Client: My target is a four helix bundle protein from the unclassified Parcubacteria group: MPYNQKYSNNYFPKKPVKTFQDLEIYQKALEASVAVANNLMKKEKTEKDEQEAEAAELIRHNMLPCALGLPHLIAEAHSYRFGAGTDCLVLLEKVMVNCNKMVVYIEQVRDICQIGLEHEFFEELIKKYLYIRRKTLNLQRVWKKYIEHPDVPLQKLPLR

My starting minibinder is: MEELLEFLLSGSDEPYTPEERRALRRAIEAQPPAAIRRAARLLRKARAGVEPLTPEERRDLARFIINVGFQFANE

Structure prediction before any mutation:
């Protein structure tokens, strides 16, 4: 992994984004996927009955691919930034949908799976996915200004 | 600068927060000064409507907007 992109400070360094690894949404999605894989996939020895254990296993089984796939979607969207029509916008929409799904999975794990983690762990992880979603929306909104209208004269785009 | 910011802010159904508006301005300002001036000139040319942007001009404006979007997501 390249050196930490965040070591410079919180005062919004003006470095251009050179590769998908420079994107904060990528970095945070990767960090969140590691947190999910390392902390939320463990079976609790105190799961109370077979139905609860089955529900917990189903949640974990569906959650992990969603978490692991999110950084891939971001990298893919970055790869299509100059390419085919609206493909990058569709990929960004999928990123946001999957952020919402992660929030649901994390709430389900918190409330069903009886993991011995602090409530704050789940809250901070949920906040991270909501942060990724908002930043992805902002990226998509700026890109829409041009990508949706590549051949339209700009005098028609800025309608009042 | 202000015309680029107003262009990028316009047409959104969901309002930007005041912090997001400031972040978008910073994302524009983070671009090379020559790129900012060229993007502003190209936007003005397109709005005047006297002649269409050339393919190169459209590509340059598109690349500017794409780069601003990435920077904005990192602000």

Where do they meet?

Consultant: The binder's fourth helix lies against target Phe82, Val142, Trp143 and Tyr146, reaching His78 and Arg81. Its first two helices and their connecting loop face target Arg134, Arg141 and Lys145. All structures and binding outcomes here are computed, not measured.

Client: Binder Phe7, in the first helix, rests against target Lys145 and hydrogen-bonds to it through the backbone. Might Phe7Ile make a weaker binder?

Consultant: Yes, a weaker one is predicted. Isoleucine only grazes target Lys145 and Leu157, although binder Leu61 gains contact with target Tyr146. A flat ring probably covers the lysine's hydrocarbon stem better.

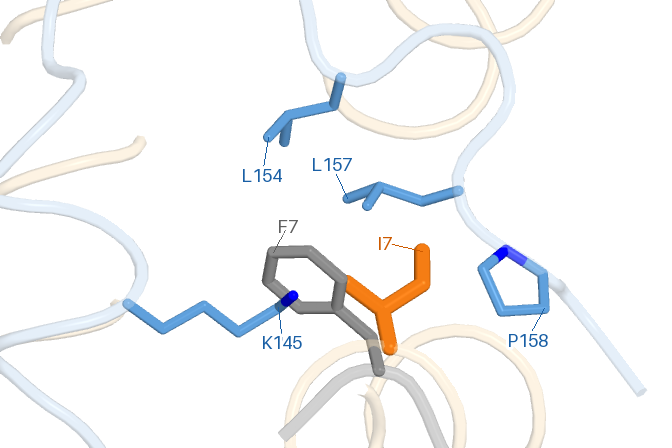
Phe7Ile near target Lys145 and Leu157, with the old side chain gray, the new one orange and target residues blue. Throughout, dashed lines are the polar contacts of just the one model drawn; only those that persist from model to model count as bonds in the text.

Client: Binder Tyr16, in the loop, lies against target Arg141. Weaker or stronger with Tyr16Leu?

Consultant: Weaker, by prediction. The leucine's placement is uncertain, so blaming the loss of a ring against the arginine is tentative.

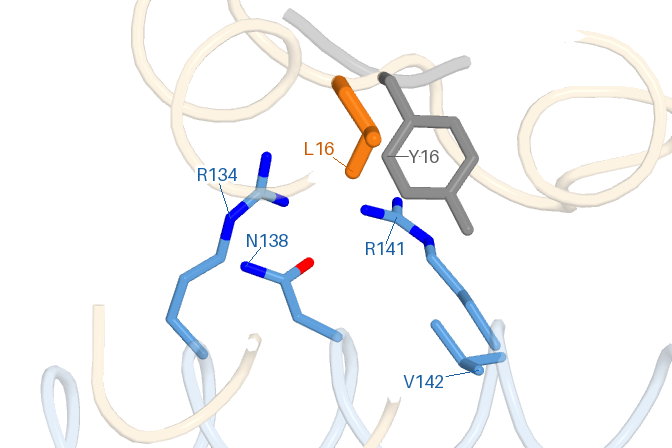
Tyr16Leu near target Asn138 and Arg141.

Client: Binder Glu19, in the second helix, has no lasting target contact. How should Glu19Arg rank against the parent sequence, our best so far?

Consultant: Level in predicted binding. Arginine finds no steady partner either, and the salt bridge from binder Glu20 to target Arg141 disappears at no apparent cost.

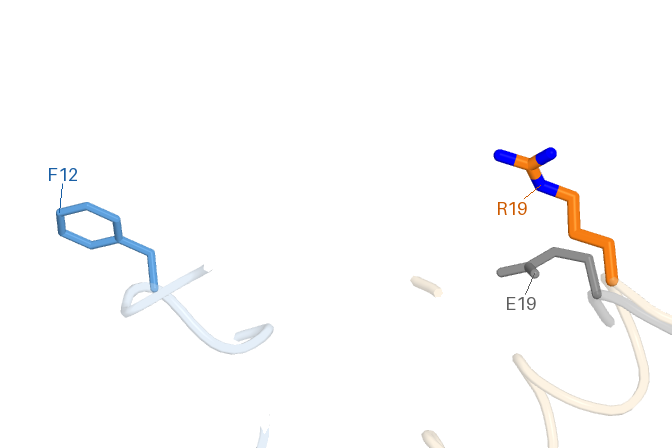
Glu19Arg near target Phe12.

Client: Binder Glu20 forms salt bridges with target Arg134 and Arg141 and a hydrogen bond with Asn138. Would Glu20Asp strengthen binding?

Consultant: No, it is expected to stay about the same. The shorter acid keeps target Arg134 and Asn138. Binder Glu14 loses its salt bridge, but new packing by binder Phe70 and Ala73 may compensate.

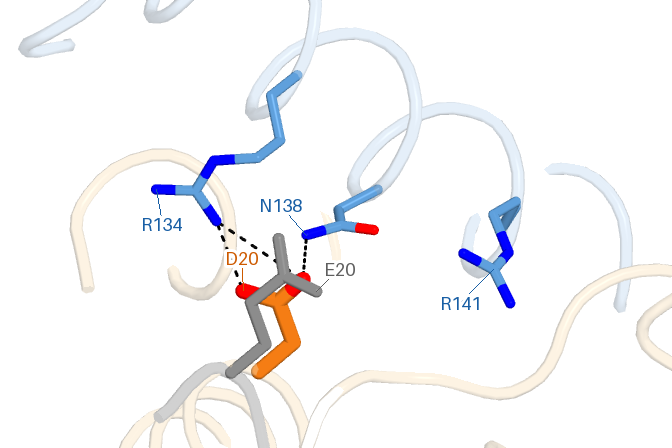
Glu20Asp beside target Arg134, Asn138 and Arg141.

Client: Binder Pro15, in the loop, brushes target Arg134 and Arg141. Is Pro15Gln harmful or helpful?

Consultant: Neither; it is modelled as roughly neutral. Glutamine makes backbone hydrogen bonds to both arginines, but binder Ser12 and Glu20 lose their links to target Arg141, suggesting an even trade.

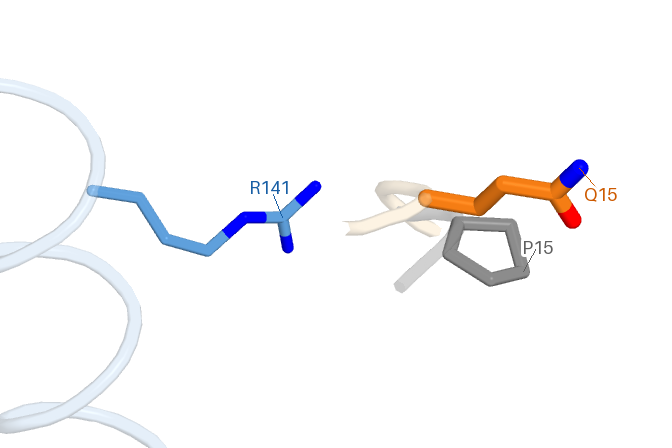
Pro15Gln beside target Arg141.

Client: Binder Glu29, in the second helix, has no stable partner on the target. Does Glu29Ala weaken binding?

Consultant: The prediction is not weaker, just equivalent. Alanine has no partner either, so this position likely lies outside the interface.

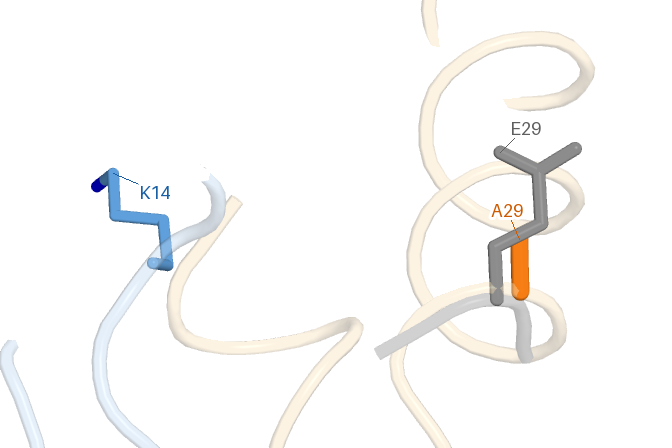
Glu29Ala near target Lys14.

Client: Binder Ala62, in the fourth helix, touches target Tyr146. Weaker or stronger with Ala62Lys?

Consultant: Stronger, as computed, so the swap joins the parent sequence. Lysine keeps target Tyr146, lies along Phe82 and hydrogen-bonds to the backbone of Phe82 and Gly83. Its long stem and amino tip apparently reach what alanine cannot, outweighing a lost bond from binder Gln71 to target Lys15.

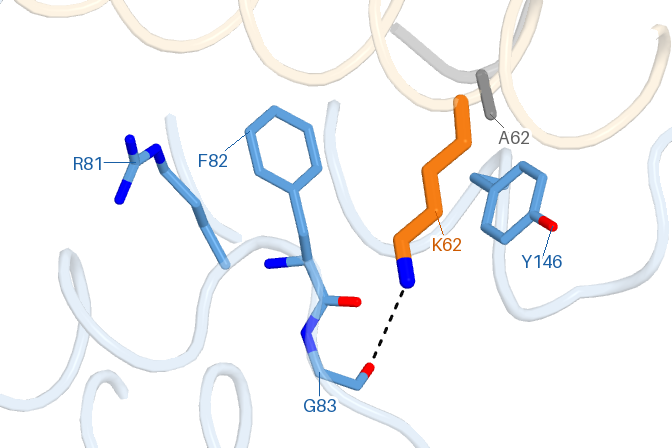
Ala62Lys among target Phe82, Gly83 and Tyr146.

Client: In that helix, binder Arg58 now forms a salt bridge with target Asp151. Where does Arg58Gln rank?

Consultant: Level with the parent sequence, by prediction. A backbone hydrogen bond to target Tyr146 replaces the bridge, so the charge seems dispensable.

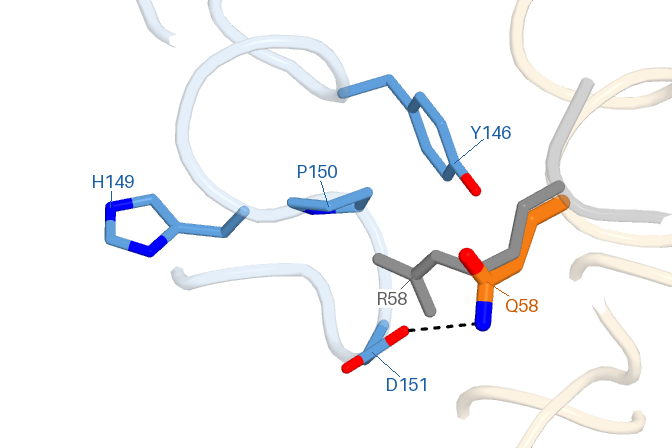
Arg58Gln beside target Tyr146 and Asp151.

Client: Binder Ala46, in the third helix, skims target Asp151, Val152 and Pro153. Would Ala46Val bind more strongly?

Consultant: No, predicted binding hardly moves. Valine settles against target Pro153, and binder Pro15 gains a backbone bond to target Arg134, but these additions appear to count for little.

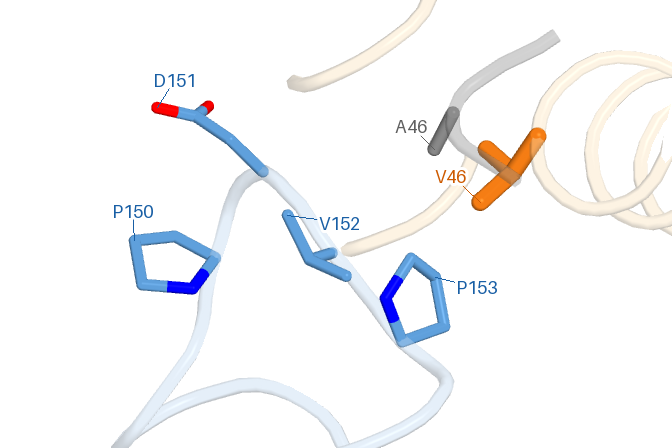
Ala46Val near target Val152 and Pro153.

Client: Binder Leu61, in the fourth helix, makes no consistent target contact. Is Leu61Phe harmful or helpful?

Consultant: Helpful in the prediction, and it is carried forward with Ala62Lys. The ring only brushes target Tyr146, so the contacts do not really explain the gain.

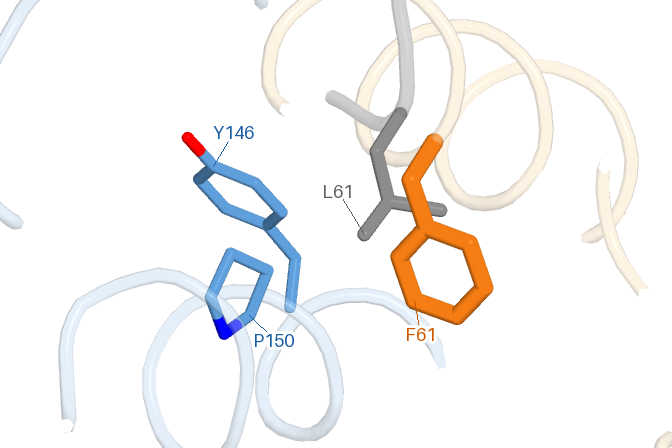
Leu61Phe near target Tyr146 and Pro150.

Client: Binder Ala73, late in that helix, lightly touches target Glu24, Lys135 and Leu139. Might Ala73Met make a weaker binder?

Consultant: Yes, weaker as modelled. Methionine meets target Leu23, Ile25, Lys135 and Leu139 and makes a backbone bond to Lys135, while binder Glu75 loses its own bond to that lysine. Despite the added packing, the bulk may unsettle the helix end.

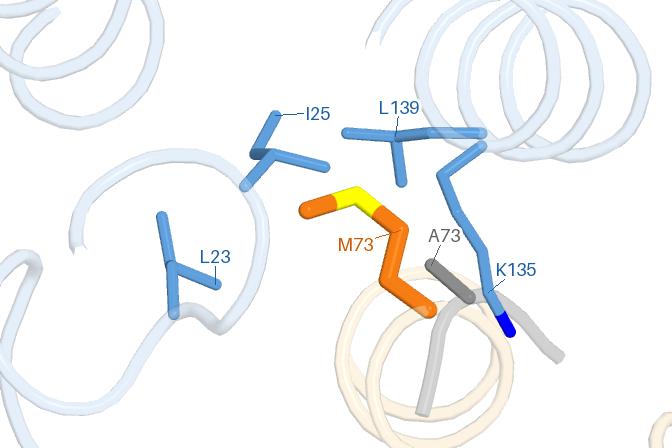
Ala73Met among target Leu23, Ile25, Lys135 and Leu139.

Client: Binder Tyr16 still lies against target Arg141. How does the Tyr16Glu mutant rank?

Consultant: Below the parent sequence in predicted binding. Glutamate scarcely reaches target Arg134 and Arg141, and binder Lys62 loses its bond to target Gly83. An opposite charge seems a poor substitute for the ring's broad face.

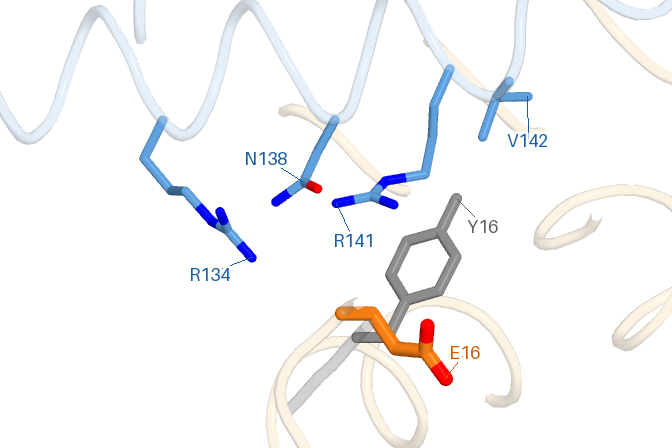
Tyr16Glu near target Arg134 and Arg141.

Client: With that same contact at stake, would Tyr16Leu strengthen binding in the present parent sequence?

Consultant: No, it is again expected to weaken. Leucine does lie against target Arg141, so hydrophobic contact alone looks insufficient. Tyrosine may supply an attraction between aromatic ring and positive charge that neither replacement offers.

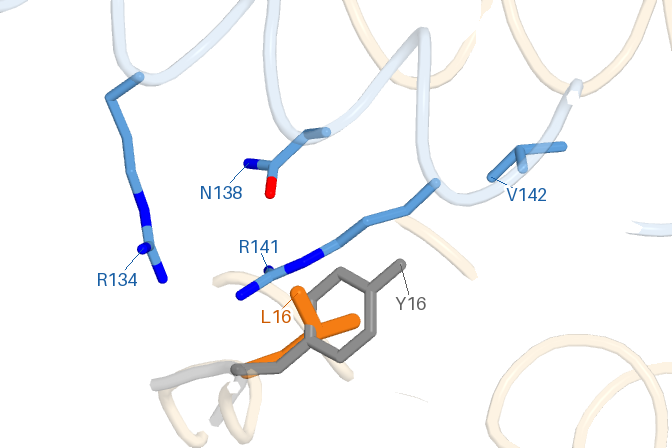
Tyr16Leu beside target Arg141 and Val142.

Client: Binder Phe70, in the fourth helix, nestles among target Val17, Leu23, His78, Arg81, Leu139 and Trp143. Is Phe70Trp harmful or helpful?

Consultant: Very harmful, by prediction. Tryptophan leaves target Val17 and adds Ala77 and Leu92. Elsewhere, binder Leu8, Ser12 and Lys62 lose contacts while others gain them, suggesting that the larger ring shifts the whole binder.

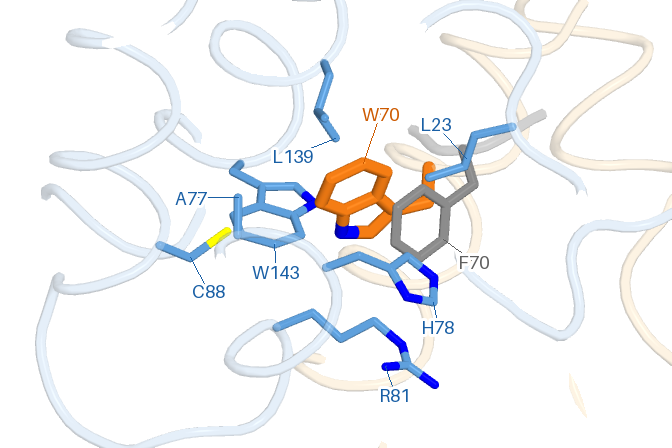
Phe70Trp among target Ala77, His78, Arg81 and Trp143.

Client: Binder Phe7 now touches target His149 as well as Lys145. Does Phe7Tyr make a weaker binder?

Consultant: Not weaker, just equivalent, as computed. Tyrosine keeps the contacts with target Lys145, adds a hydrogen bond to its backbone and trades His149 for Pro150. Given the isoleucine result, the ring is probably what matters.

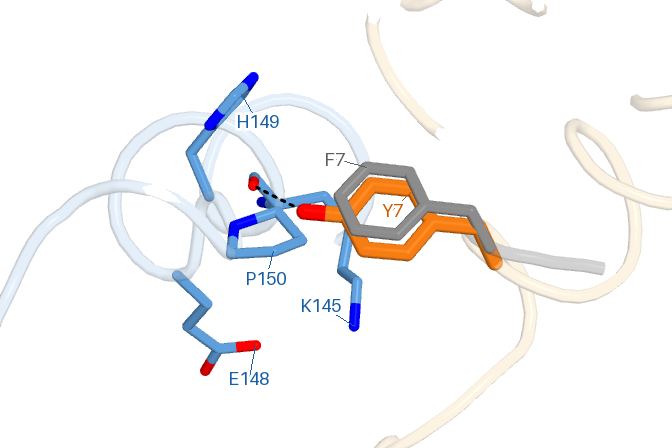
Phe7Tyr beside target Lys145, His149 and Pro150.

Client: Back to binder Phe70, in its pocket of hydrophobic target residues, His78 and Arg81. Weaker or stronger with Phe70Glu?

Consultant: Far stronger in the prediction, and the swap enters the parent sequence. Glutamate still touches target Val17, Leu23 and Trp143, but now hydrogen-bonds to His78 and forms a salt bridge with Arg81. Enclosing a charge is usually costly; here it likely pays because the acid satisfies polar partners that both rings merely leaned on.

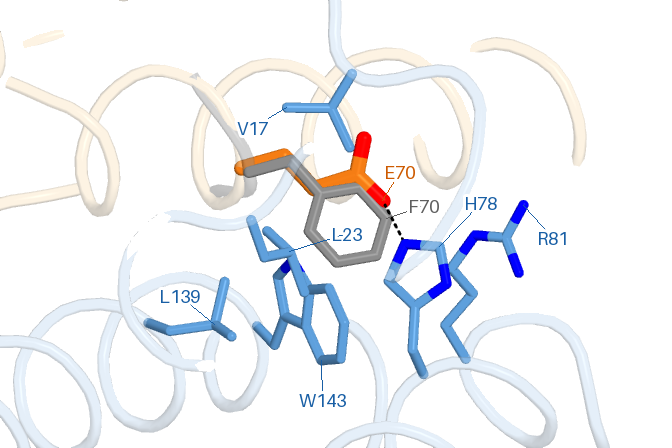
Phe70Glu among target Leu23, His78, Arg81 and Trp143.

Client: Binder Pro15 now has a backbone bond to target Arg134. Where does Pro15Asp rank?

Consultant: Level with the parent sequence, as modelled. Aspartate only grazes target Arg134 and Arg141. Binder Ser12 loses its bond to target Arg141 while binder Asn74 gains one to target Lys14, perhaps balancing out.

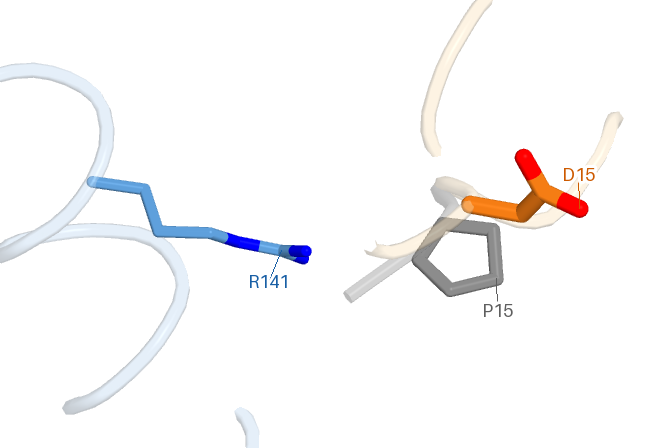
Pro15Asp beside target Arg141.

Client: Binder Arg58 currently makes a backbone bond to target Tyr146. Would Arg58His strengthen binding?

Consultant: No, it is predicted to stay about the same. Histidine keeps that bond and adds another to the same tyrosine, while binder Leu53 meets target Leu154 and binder Pro15 loses its bond. As with glutamine, the side chain seems to matter little.

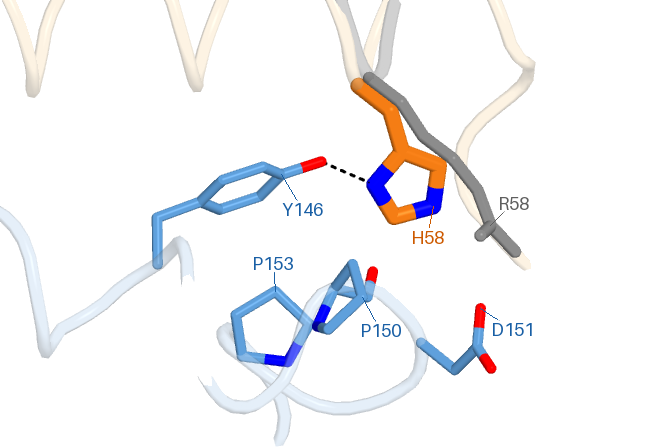
Arg58His beside target Tyr146 and Asp151.

Client: Which design is best overall?

Consultant: Ala62Lys+Leu61Phe+Phe70Glu, predicted to bind far better than the start, with a confidently modelled interface in which binder Phe61 rests against target Tyr146. Its sequence is: MEELLEFLLSGSDEPYTPEERRALRRAIEAQPPAAIRRAARLLRKARAGVEPLTPEERRDFKRFIINVGEQFANE

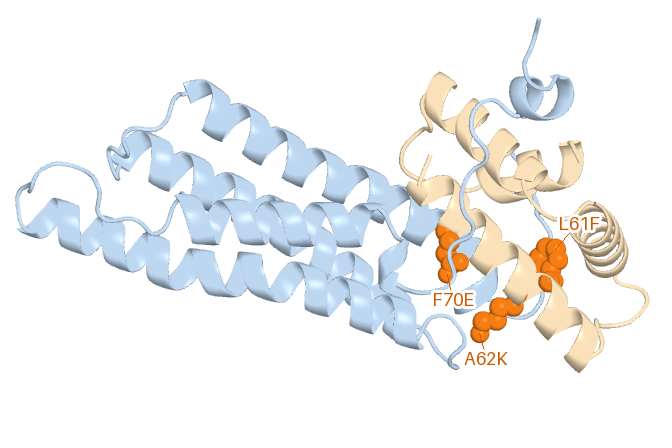
The final complex, with the target pale blue, the binder pale orange and binder Phe61, Lys62 and Glu70 as orange spheres.

Client: What does this target want from a binder?

Consultant: Above all, the predictions favor glutamate at binder position 70, facing target His78 and Arg81. They also favor lysine at 62, reaching the target backbone at Phe82 and Gly83, and phenylalanine at 61, beside target Tyr146. Binder Ile65, Ile66 and Phe72 supply hydrophobic packing along that helix, though no mutant tests them. Aromatic rings are preferred at binder 7 and 16, against target Lys145 and Arg141.

Binder positions 15, 19, 20, 29, 46 and 58 tolerate the swaps tried, without benefit. The predictions argue against removing either of those rings, or placing tryptophan at 70 or methionine at 73. Matching a neighbor's shape and chemistry appears to count for more than simply touching more of the target.